The starting design is a 117-residue nanobody, modelled against a pyridine nucleotide-disulphide oxidoreductase dimerisation domain-containing protein from Acidiphilium acidophilum.

Target: MNFHGVPYTVFTEPEIAWVGIDQPAALAAGLPAATTRYDYLTDSRAQIYGETDGFIKLVFDTSNGVLLGAQIAGLDAAQVIAPLALAVHAGTTATTLTEMVFPHPMITEGINKAARQFRP

Starting nanobody: QVQLVESGGGLVQAGGSLRLSCAASGIDSGFIWMAWYRQDPGKQRALVARIFSLGKTDYDDSVKGRFTISRDNAKNTVHLQMNSLKPEDTAVYYCNAIDSLTGAAYWGQGTQVTVSS

This is the structural model for those sequences.
């Protein structure tokens, strides 16, 4: 298996998953970067399962809106990170993520909501 | 251990062309992107061009239409074709890669590009 595009996951309680670069590392690489956050506390699916400890963080390049990375802790983090791994490897933008339709109620809709917080 | 080695820099007259190459070794996980940065004296490195592993490219506005970034499959090599060079393009150019497994940033040693008027 080629490790290209494989996100990191840790199956703890809560689950942890990440892909790409975080904001401190992006800034160290000379990229203007900002982080947005979606809390599981407000997520309909997480509320249904009673598993509201968690978050989705998205790291964007503020010059062009490109998704540089993502970090997730919480219910189904390993599954929620999968579309973000594709997005990071594709150089997907906040605009694209805000225009996408995500199923409801699913934790992946938090990707859309976190992207809507991005202010270029 | 990961190493990025740049080549192709040098002295060229304005209007000329150069092709920079960067070969990556010691990485089995692949990259999220590979990129070229430039550094001017006394300034921080600035992104010039970036190519994502799935093929999307980003360019600084000042080089759009003149520079083309490309990637050789299977060789972990990235190129920057620099056409219509201007004296303002004079800088040290650095290859950069972001490890897809760790998110770590790697840098080459840099290659000098000098464009004479």
């Amino acid at each position: 298996m080629n490790f290209h595009g494989v996100p990191y996951t840790v199956f703890t309680e809560p689950e942890i998953a990440w892909v790409g670069i975080d904001q401190p590392a992006a800034l160290a690489a000379g990229l203007p970067a900002a982080t947005t956050r979606y809390d599981y506390l407000t997520d309909s699916r997480a509320q249904i399962y009673g598993e509201t400890d968690g978050f989705i963080k998205l790291v964007f390049d503020t010059s062009n809106g490109v998704l540089l990375g993502a970090q997730i802790a919480g219910l189904d983090a390993a599954q929620v990170i999968a579309p973000l791994a594709l997005a990071v490897h594709a150089g997907t933008t906040a605009t694209t993520l805000t225009e996408m339709v995500f199923p409801h109620p699913m934790i992946t809709e938090g990707i859309n909501k976190a992207a809507r917080q991005f202010r270029p | 251990q990961v190493q990025l080695v740049e080549s192709g820099g040098g002295l060229v007259q304005a209007g000329g062309s150069l092709r920079l190459s960067c070969a990556a070794s010691g990485i089995d996980s692949g990259f999220i992107w590979m990129a070229w940065y430039r550094q001017d004296p006394g300034k921080q490195r600035a992104l010039v061009a970036r190519i994502f592993s799935l093929g999307k490219t980003d360019y600084d506005d000042s080089v759009k239409g003149r520079f083309t970034i490309s990637r050789d499959n299977a060789k972990n090599t990235v190129h920057l074709q620099m056409n219509s060079l201007k004296p303002e393009d004079t800088a040290v150019y650095y290859c950069n890669a972001i490890d897809s497994l760790t998110g770590a940033a790697y840098w080459g040693q840099g290659t000098q590009v000098t464009v004479s008027s």

Numbering runs sequentially along each chain, without an antibody scheme. All structures and effects here come from calculation, not experiment.

The nanobody's CDR2 lies against the end of a target helix, touching the target's His89, Ala90 and Gly91, while its Arg50 forms a salt bridge with target Asp61. CDR1, CDR3 and the framework add contacts with target Ala29 and with the nonpolar Ile21, Leu31, Leu68 and Val88. Every mutation is made in the nanobody and judged against the reference, the best design so far.

## Positions 29, 103 and 104

What do Ser29→Gly, Gly103→Ser and Ala104→Lys do together? Predicted binding is about the same, and the reference stands. Gly103 only grazes the target, whereas serine hydrogen-bonds to the backbone of target Gly20 and packs against target Ile21. Positions 29 and 104 make no lasting contact before or after. The contacts do not explain why the new bond brings no net gain.

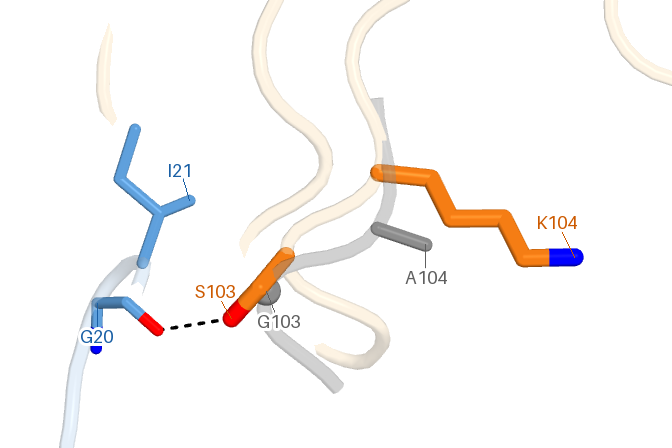
Gly103→Ser and Ala104→Lys near target Gly20 and Ile21, with old side chains gray, new ones orange and target residues blue. Here and below, any dashes link polar atoms that lie close in one sampled model; the description keeps to bonds found in a majority of the models.

## Positions 30, 53 and 54

How about Gly30→Leu, Ser53→Asp and Leu54→Asn? The set is predicted to weaken binding sharply, leaving no reliable pose. In the reference, Gly30 has no steady contact, Ser53 hydrogen-bonds to target His89, and Leu54 packs against target His89 and Ala90. Added charge and polarity may suit this patch poorly, though no one mutation can be blamed.

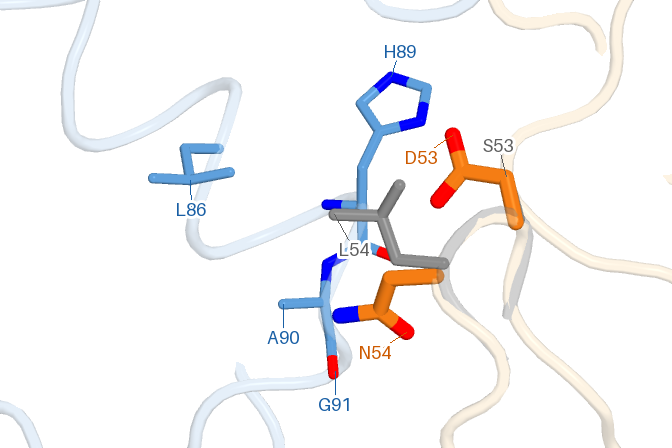
Leu54→Asn and Ser53→Asp, overlaid on the reference pose, with target His89 and Ala90.

## Leucine at 52

Can Phe52→Leu serve in CDR2? It is expected to hurt badly, and the model cannot place the nanobody with confidence. Phe52 rests against four target residues: Val66, His89, Ala90 and Gly91. Leucine is also hydrophobic, but probably cannot cover that surface as a flat ring does.

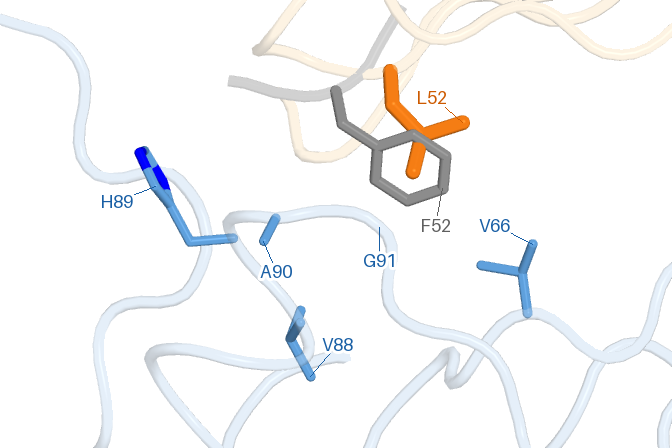
Phe52→Leu beside target Val66, His89, Ala90 and Gly91.

## Positions 29, 32 and 100

What follows from Ser29→Gly, Ile32→Phe and Ser100→Ala? Predicted binding weakens greatly, with no dependable pose. Ile32 packs against target Val88, while Ser100 only brushes target His89 and Ser29 has no steady partner. A ring may be too bulky at 32, but this design does not isolate it.

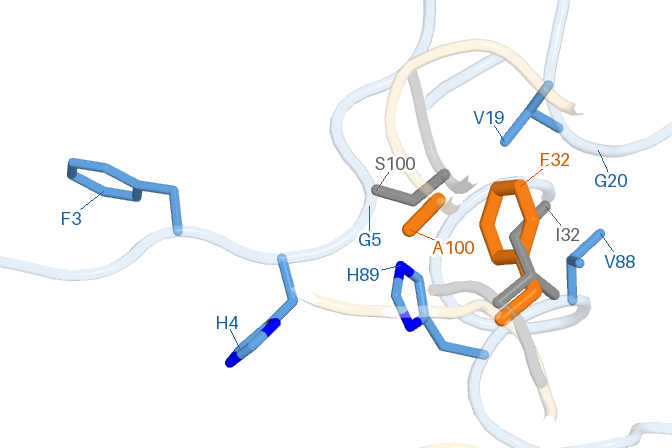
Ile32→Phe and Ser100→Ala near target Val88 and His89.

## Positions 32, 101 and 103

Where do Ile32→Gln, Leu101→Ile and Gly103→Phe lead? They are expected to hurt severely, and the pose becomes uncertain. Glutamine puts a polar amide where isoleucine meets target Val88, and phenylalanine adds bulk near target Gly20 and Ile21. Either could matter, as could reshaping Leu101, which lightly touches target Trp18.

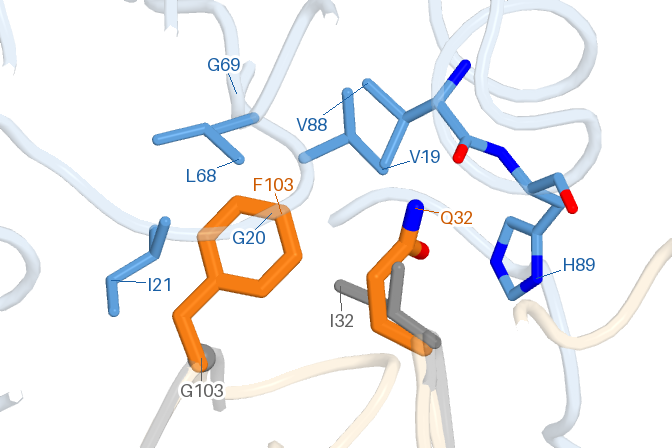
Ile32→Gln and Gly103→Phe, overlaid on the reference pose, with target Gly20, Ile21 and Val88.

## Glycine at 54

What does Leu54→Gly do alone? A large loss of binding is predicted, and no convincing pose remains. Leu54 makes a backbone-to-backbone hydrogen bond with target His89 and packs against target His89 and Ala90. Glycine could still make that bond, so the likely costs are lost packing and a floppier loop.

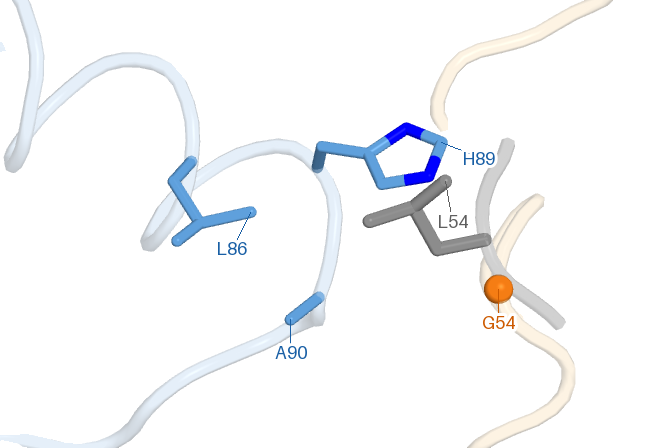
Leu54→Gly beside target Leu86, His89 and Ala90.

## Positions 31, 53 and 58

How do Phe31→Trp, Ser53→Asp and Asp58→Thr fare? They are predicted to weaken binding greatly, without a trustworthy pose. Phe31 skims target His89, Ser53 hydrogen-bonds to it, and Asp58 hydrogen-bonds to target Asn64. Both designs with Asp53 fare poorly, perhaps because aspartate lacks serine's hydroxyl donor, but both carry other mutations.

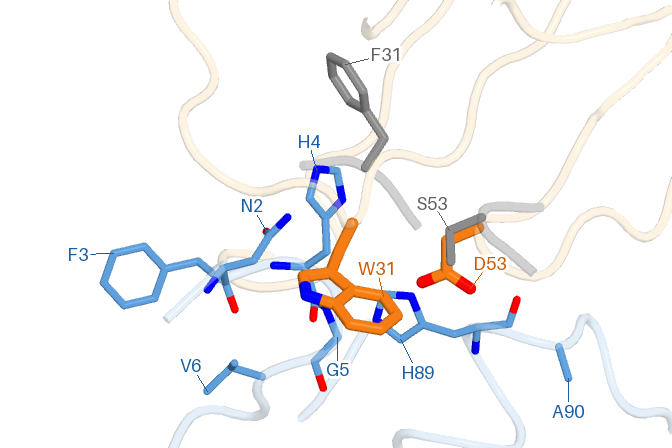
Phe31→Trp and Ser53→Asp, overlaid on the reference pose, with target Phe3, His4 and His89.

## Tyrosine at 52

What happens with Phe52→Tyr? This too is expected to hurt badly, and the placement is unreliable. The ring that lies against target Val66 and His89 through Gly91 is retained, with just a hydroxyl added. Presumably that group finds either no room or no partner to repay the loss of surrounding water.

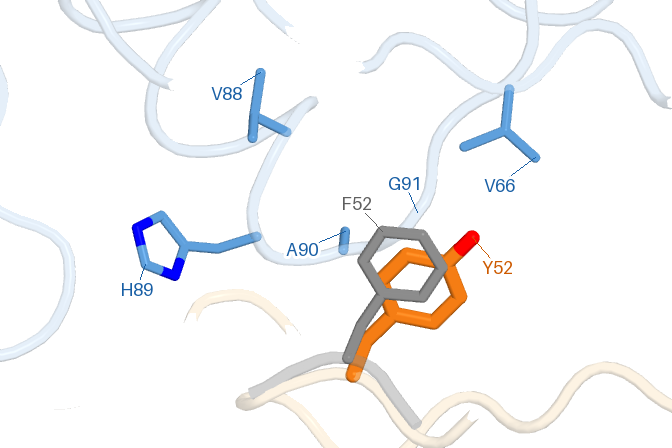
Phe52→Tyr beside target Val66, His89, Ala90 and Gly91.

## Positions 100, 101 and 103

What comes of Ser100→Ala, Leu101→Arg and Gly103→Ser in CDR3? The set is predicted to strengthen binding, and this design becomes the reference. Ser103 packs against target Gly20 and hydrogen-bonds to its backbone. Position 100 still just brushes target His89, position 101 loses its faint contact with target Trp18, and the nanobody's Trp33 leaves target Leu31.

The serine bond is an appealing explanation, but it appeared earlier without a gain, so the credit stays with all three mutations.

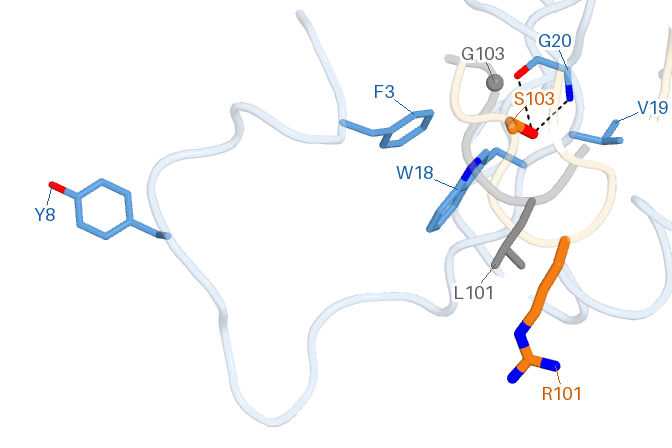
Gly103→Ser and Leu101→Arg near target Trp18, Val19 and Gly20.

## Positions 54, 56 and 103

From here, what do Leu54→Thr, Lys56→Gln and Ser103→Gln bring? Binding is predicted to weaken steeply, with no settled pose. Three contact points change at once: Leu54 on target His89 and Ala90, Lys56 on target Gly91, and Ser103 on target Gly20. Glutamine can donate hydrogen bonds, but its reach may suit neither site.

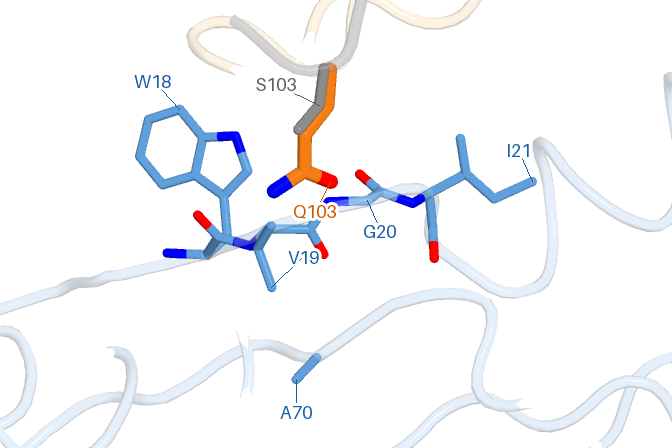
Ser103→Gln, overlaid on the reference pose, with target Val19, Gly20 and Ile21.

## Valine at 56

And Lys56→Val by itself? It is expected to hurt. Lysine packs against target Gly91 and hydrogen-bonds to its backbone, while valine touches target Ala90 instead. A short hydrocarbon side chain cannot donate that bond, and the new packing apparently does not compensate.

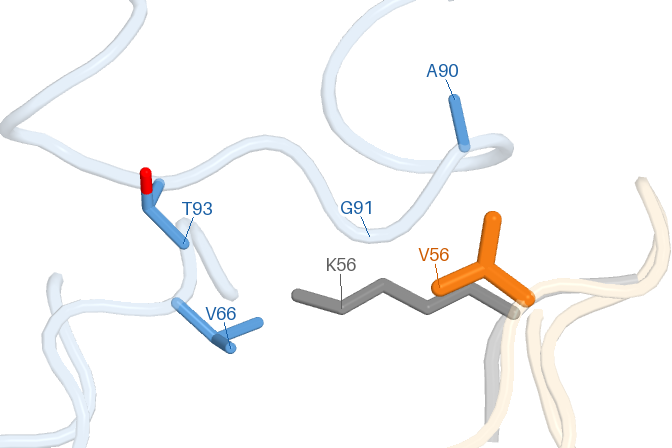
Lys56→Val near target Ala90 and Gly91.

## Tyrosine at 56

How does Lys56→Tyr compare with the reference? It is also predicted to weaken binding. Tyrosine likewise trades target Gly91 for Ala90. Elsewhere, the nanobody's Trp33 regains target Leu31 and its Ser103 stops packing against target Gly20. Since small and large replacements both lose the Gly91 bond, lysine's flexible reach and amino group probably matter more than bulk.

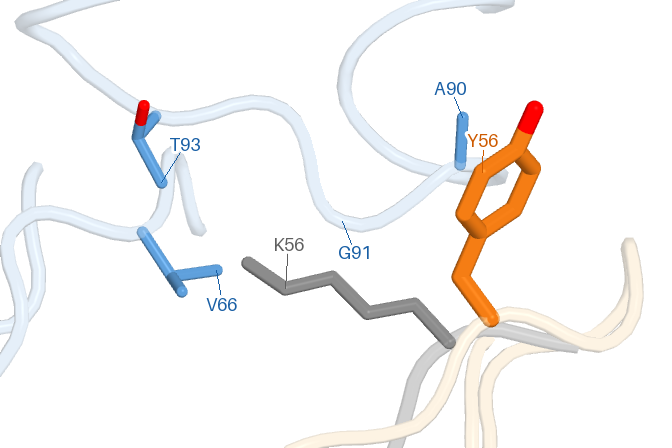
Lys56→Tyr near target Ala90 and Gly91.

## Leucine at 33

What is the effect of Trp33→Leu in CDR1? A major drop in binding is predicted, and the pose is left in doubt. In the reference, tryptophan spans target Ile21 and Leu68. Leucine matches their nonpolar character but is probably too small to bridge them.

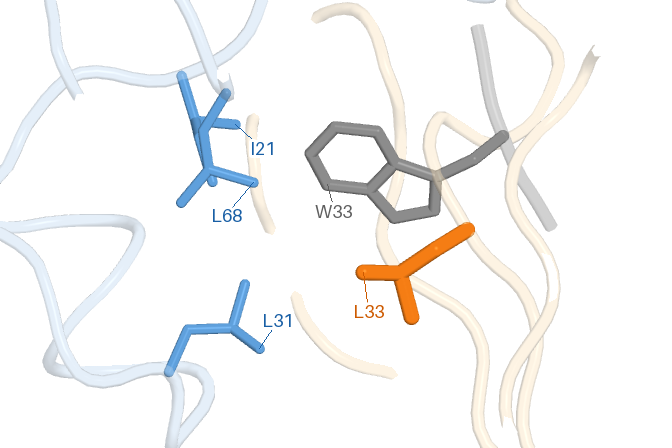
Trp33→Leu with target Ile21, Leu31 and Leu68.

## Proline at 105

Does Ala105→Pro change anything? It is expected to help, and it is carried into the reference. Neither residue makes steady contact with the target, so contacts do not explain the gain. Proline restricts the backbone and might hold CDR3 in a useful shape.

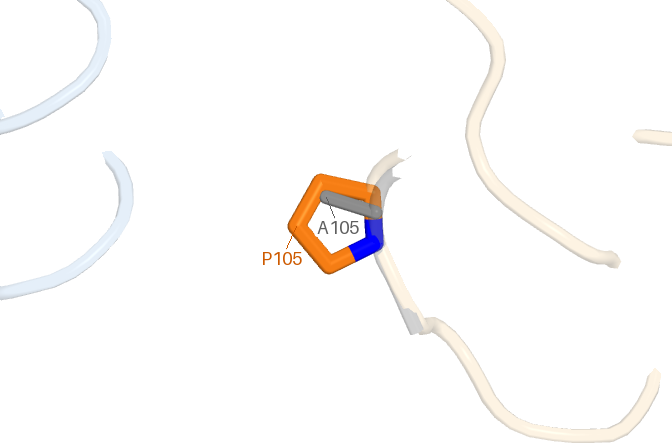
Ala105→Pro, with no target residue close enough to draw.

## Threonine at 52

What about Phe52→Thr? It is predicted to weaken binding drastically, with no credible placement. Threonine is small and polar, and is unlikely to cover target Val66 and His89 through Gly91. Taken with leucine and tyrosine, it suggests a site that wants phenylalanine's particular size and unadorned ring.

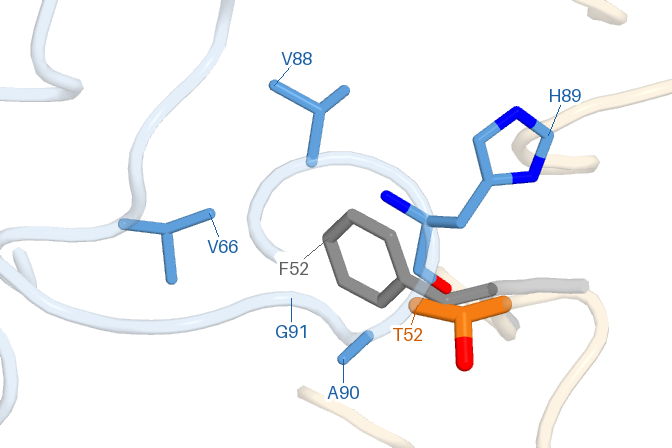
Phe52→Thr, overlaid on the reference pose, with target Val66, His89, Ala90 and Gly91.

## Positions 53, 54 and 103

How does the interface respond to Ser53→Asn, Leu54→Phe and Ser103→Trp? The trio is expected to hurt greatly, and no firm pose emerges. Each enlarges a contacting residue, the first two at target His89 and the third at target Gly20. Crowding is plausible, though its source is unresolved.

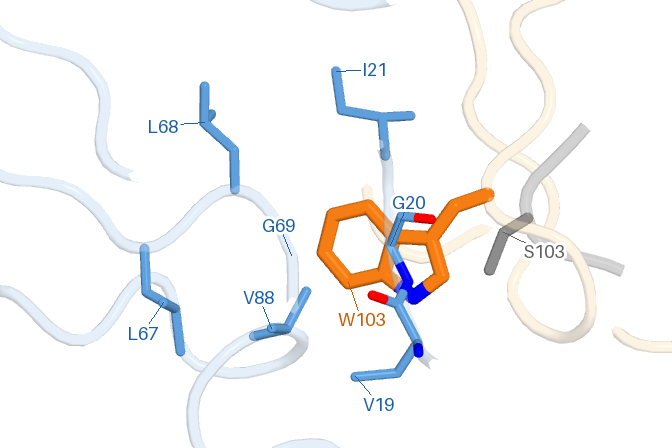
Ser103→Trp, overlaid on the reference pose, with target Val19, Gly20 and Ile21.

## Positions 31, 32 and 98

What results from Phe31→Trp, Ile32→Leu and Ile98→Arg? Predicted binding is far weaker, and the pose is unreliable. In the reference, Phe31 grazes target His89, Ile32 packs against target Val88 and His89, and Ile98 meets target Ile21. Arginine's charge could be costly on that nonpolar contact, but the CDR1 mutations may contribute too.

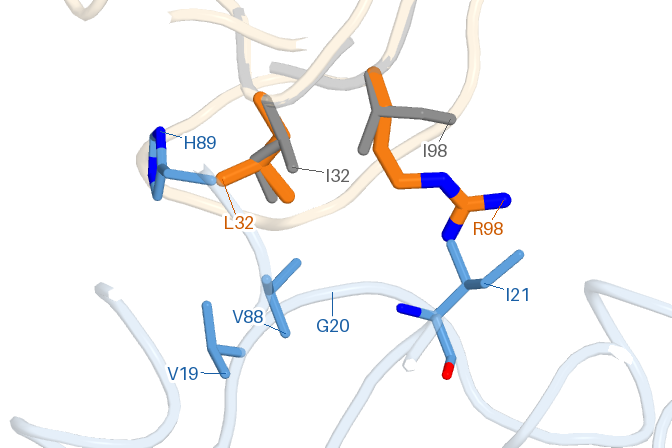
Ile32→Leu and Ile98→Arg, overlaid on the reference pose, with target Ile21, Val88 and His89.

## Glycine at 29

What does Ser29→Gly do on its own? It is expected to make little difference, and the reference is kept. Neither residue holds a contact with the target. This suggests that the earlier large loss involving Gly29 came from its companion mutations.

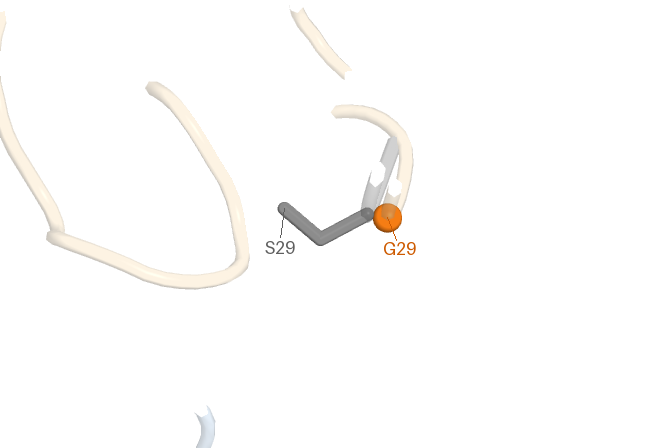
Ser29→Gly, with no target residue close enough to draw.

## Positions 50, 54 and 103

How do Arg50→Tyr, Leu54→Tyr and Ser103→Thr play out? They are predicted to weaken binding severely, and the nanobody has no well-defined position. Tyr50 lacks the charge for the salt bridge with target Asp61, Tyr54 adds bulk near target His89, and Thr103 adds a methyl beside target Gly20. Their separate costs are unknown.

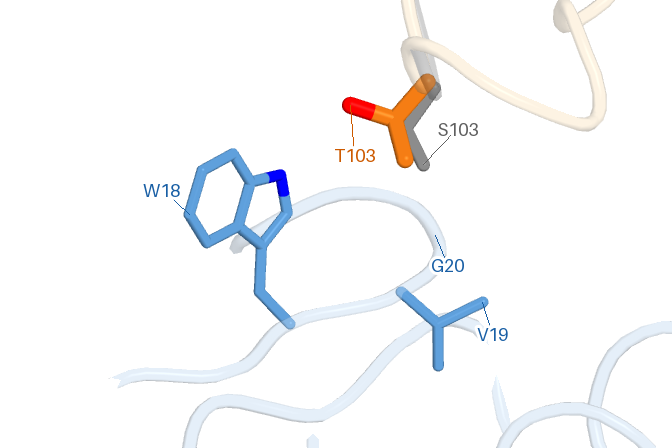
Ser103→Thr, overlaid on the reference pose, with target Trp18, Val19 and Gly20.

## What the target wants

The best design carries Ser100→Ala, Leu101→Arg, Gly103→Ser and Ala105→Pro. It is predicted to bind far more strongly than the start, with moderate confidence in the modelled interface.

Final nanobody: QVQLVESGGGLVQAGGSLRLSCAASGIDSGFIWMAWYRQDPGKQRALVARIFSLGKTDYDDSVKGRFTISRDNAKNTVHLQMNSLKPEDTAVYYCNAIDARTSAPYWGQGTQVTVSS

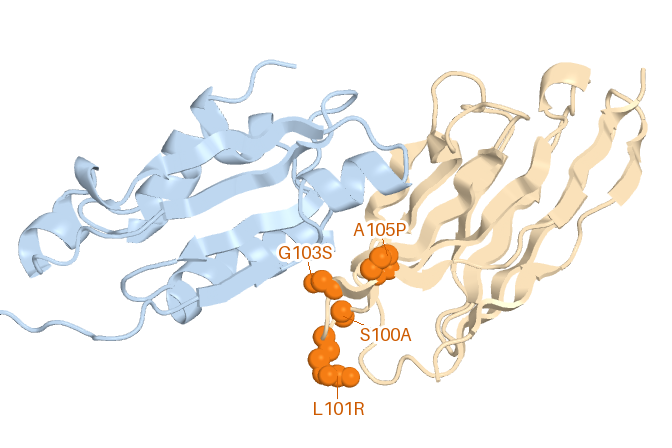
The whole final complex, target pale blue and nanobody pale orange, with side chains that differ from the start as orange spheres.

The predictions favor keeping CDR2 fitted to target His89 through Gly91, with phenylalanine at 52, leucine's packing at 54 and lysine's hydrogen bond at 56. They also favor tryptophan at 33, across target Ile21 and Leu68. Single mutations support each of these choices.

Evidence from combined mutations, which is less direct, favors a small hydroxyl at 53, a positive charge at 50 facing target Asp61, and isoleucines at 32 and 98 against target Val88 and Ile21. The predicted gains lie in CDR3: proline at 105, and the Ala100 and Arg101 pair together with Ser103, which reaches the backbone of target Gly20.

The modelled results argue against shrinking the hydrophobic anchors at 33, 52 and 54, adding a hydroxyl to the ring at 52, or trading the bond at 56 for packing. More tentatively, they discourage anything larger than serine at 53 or 103.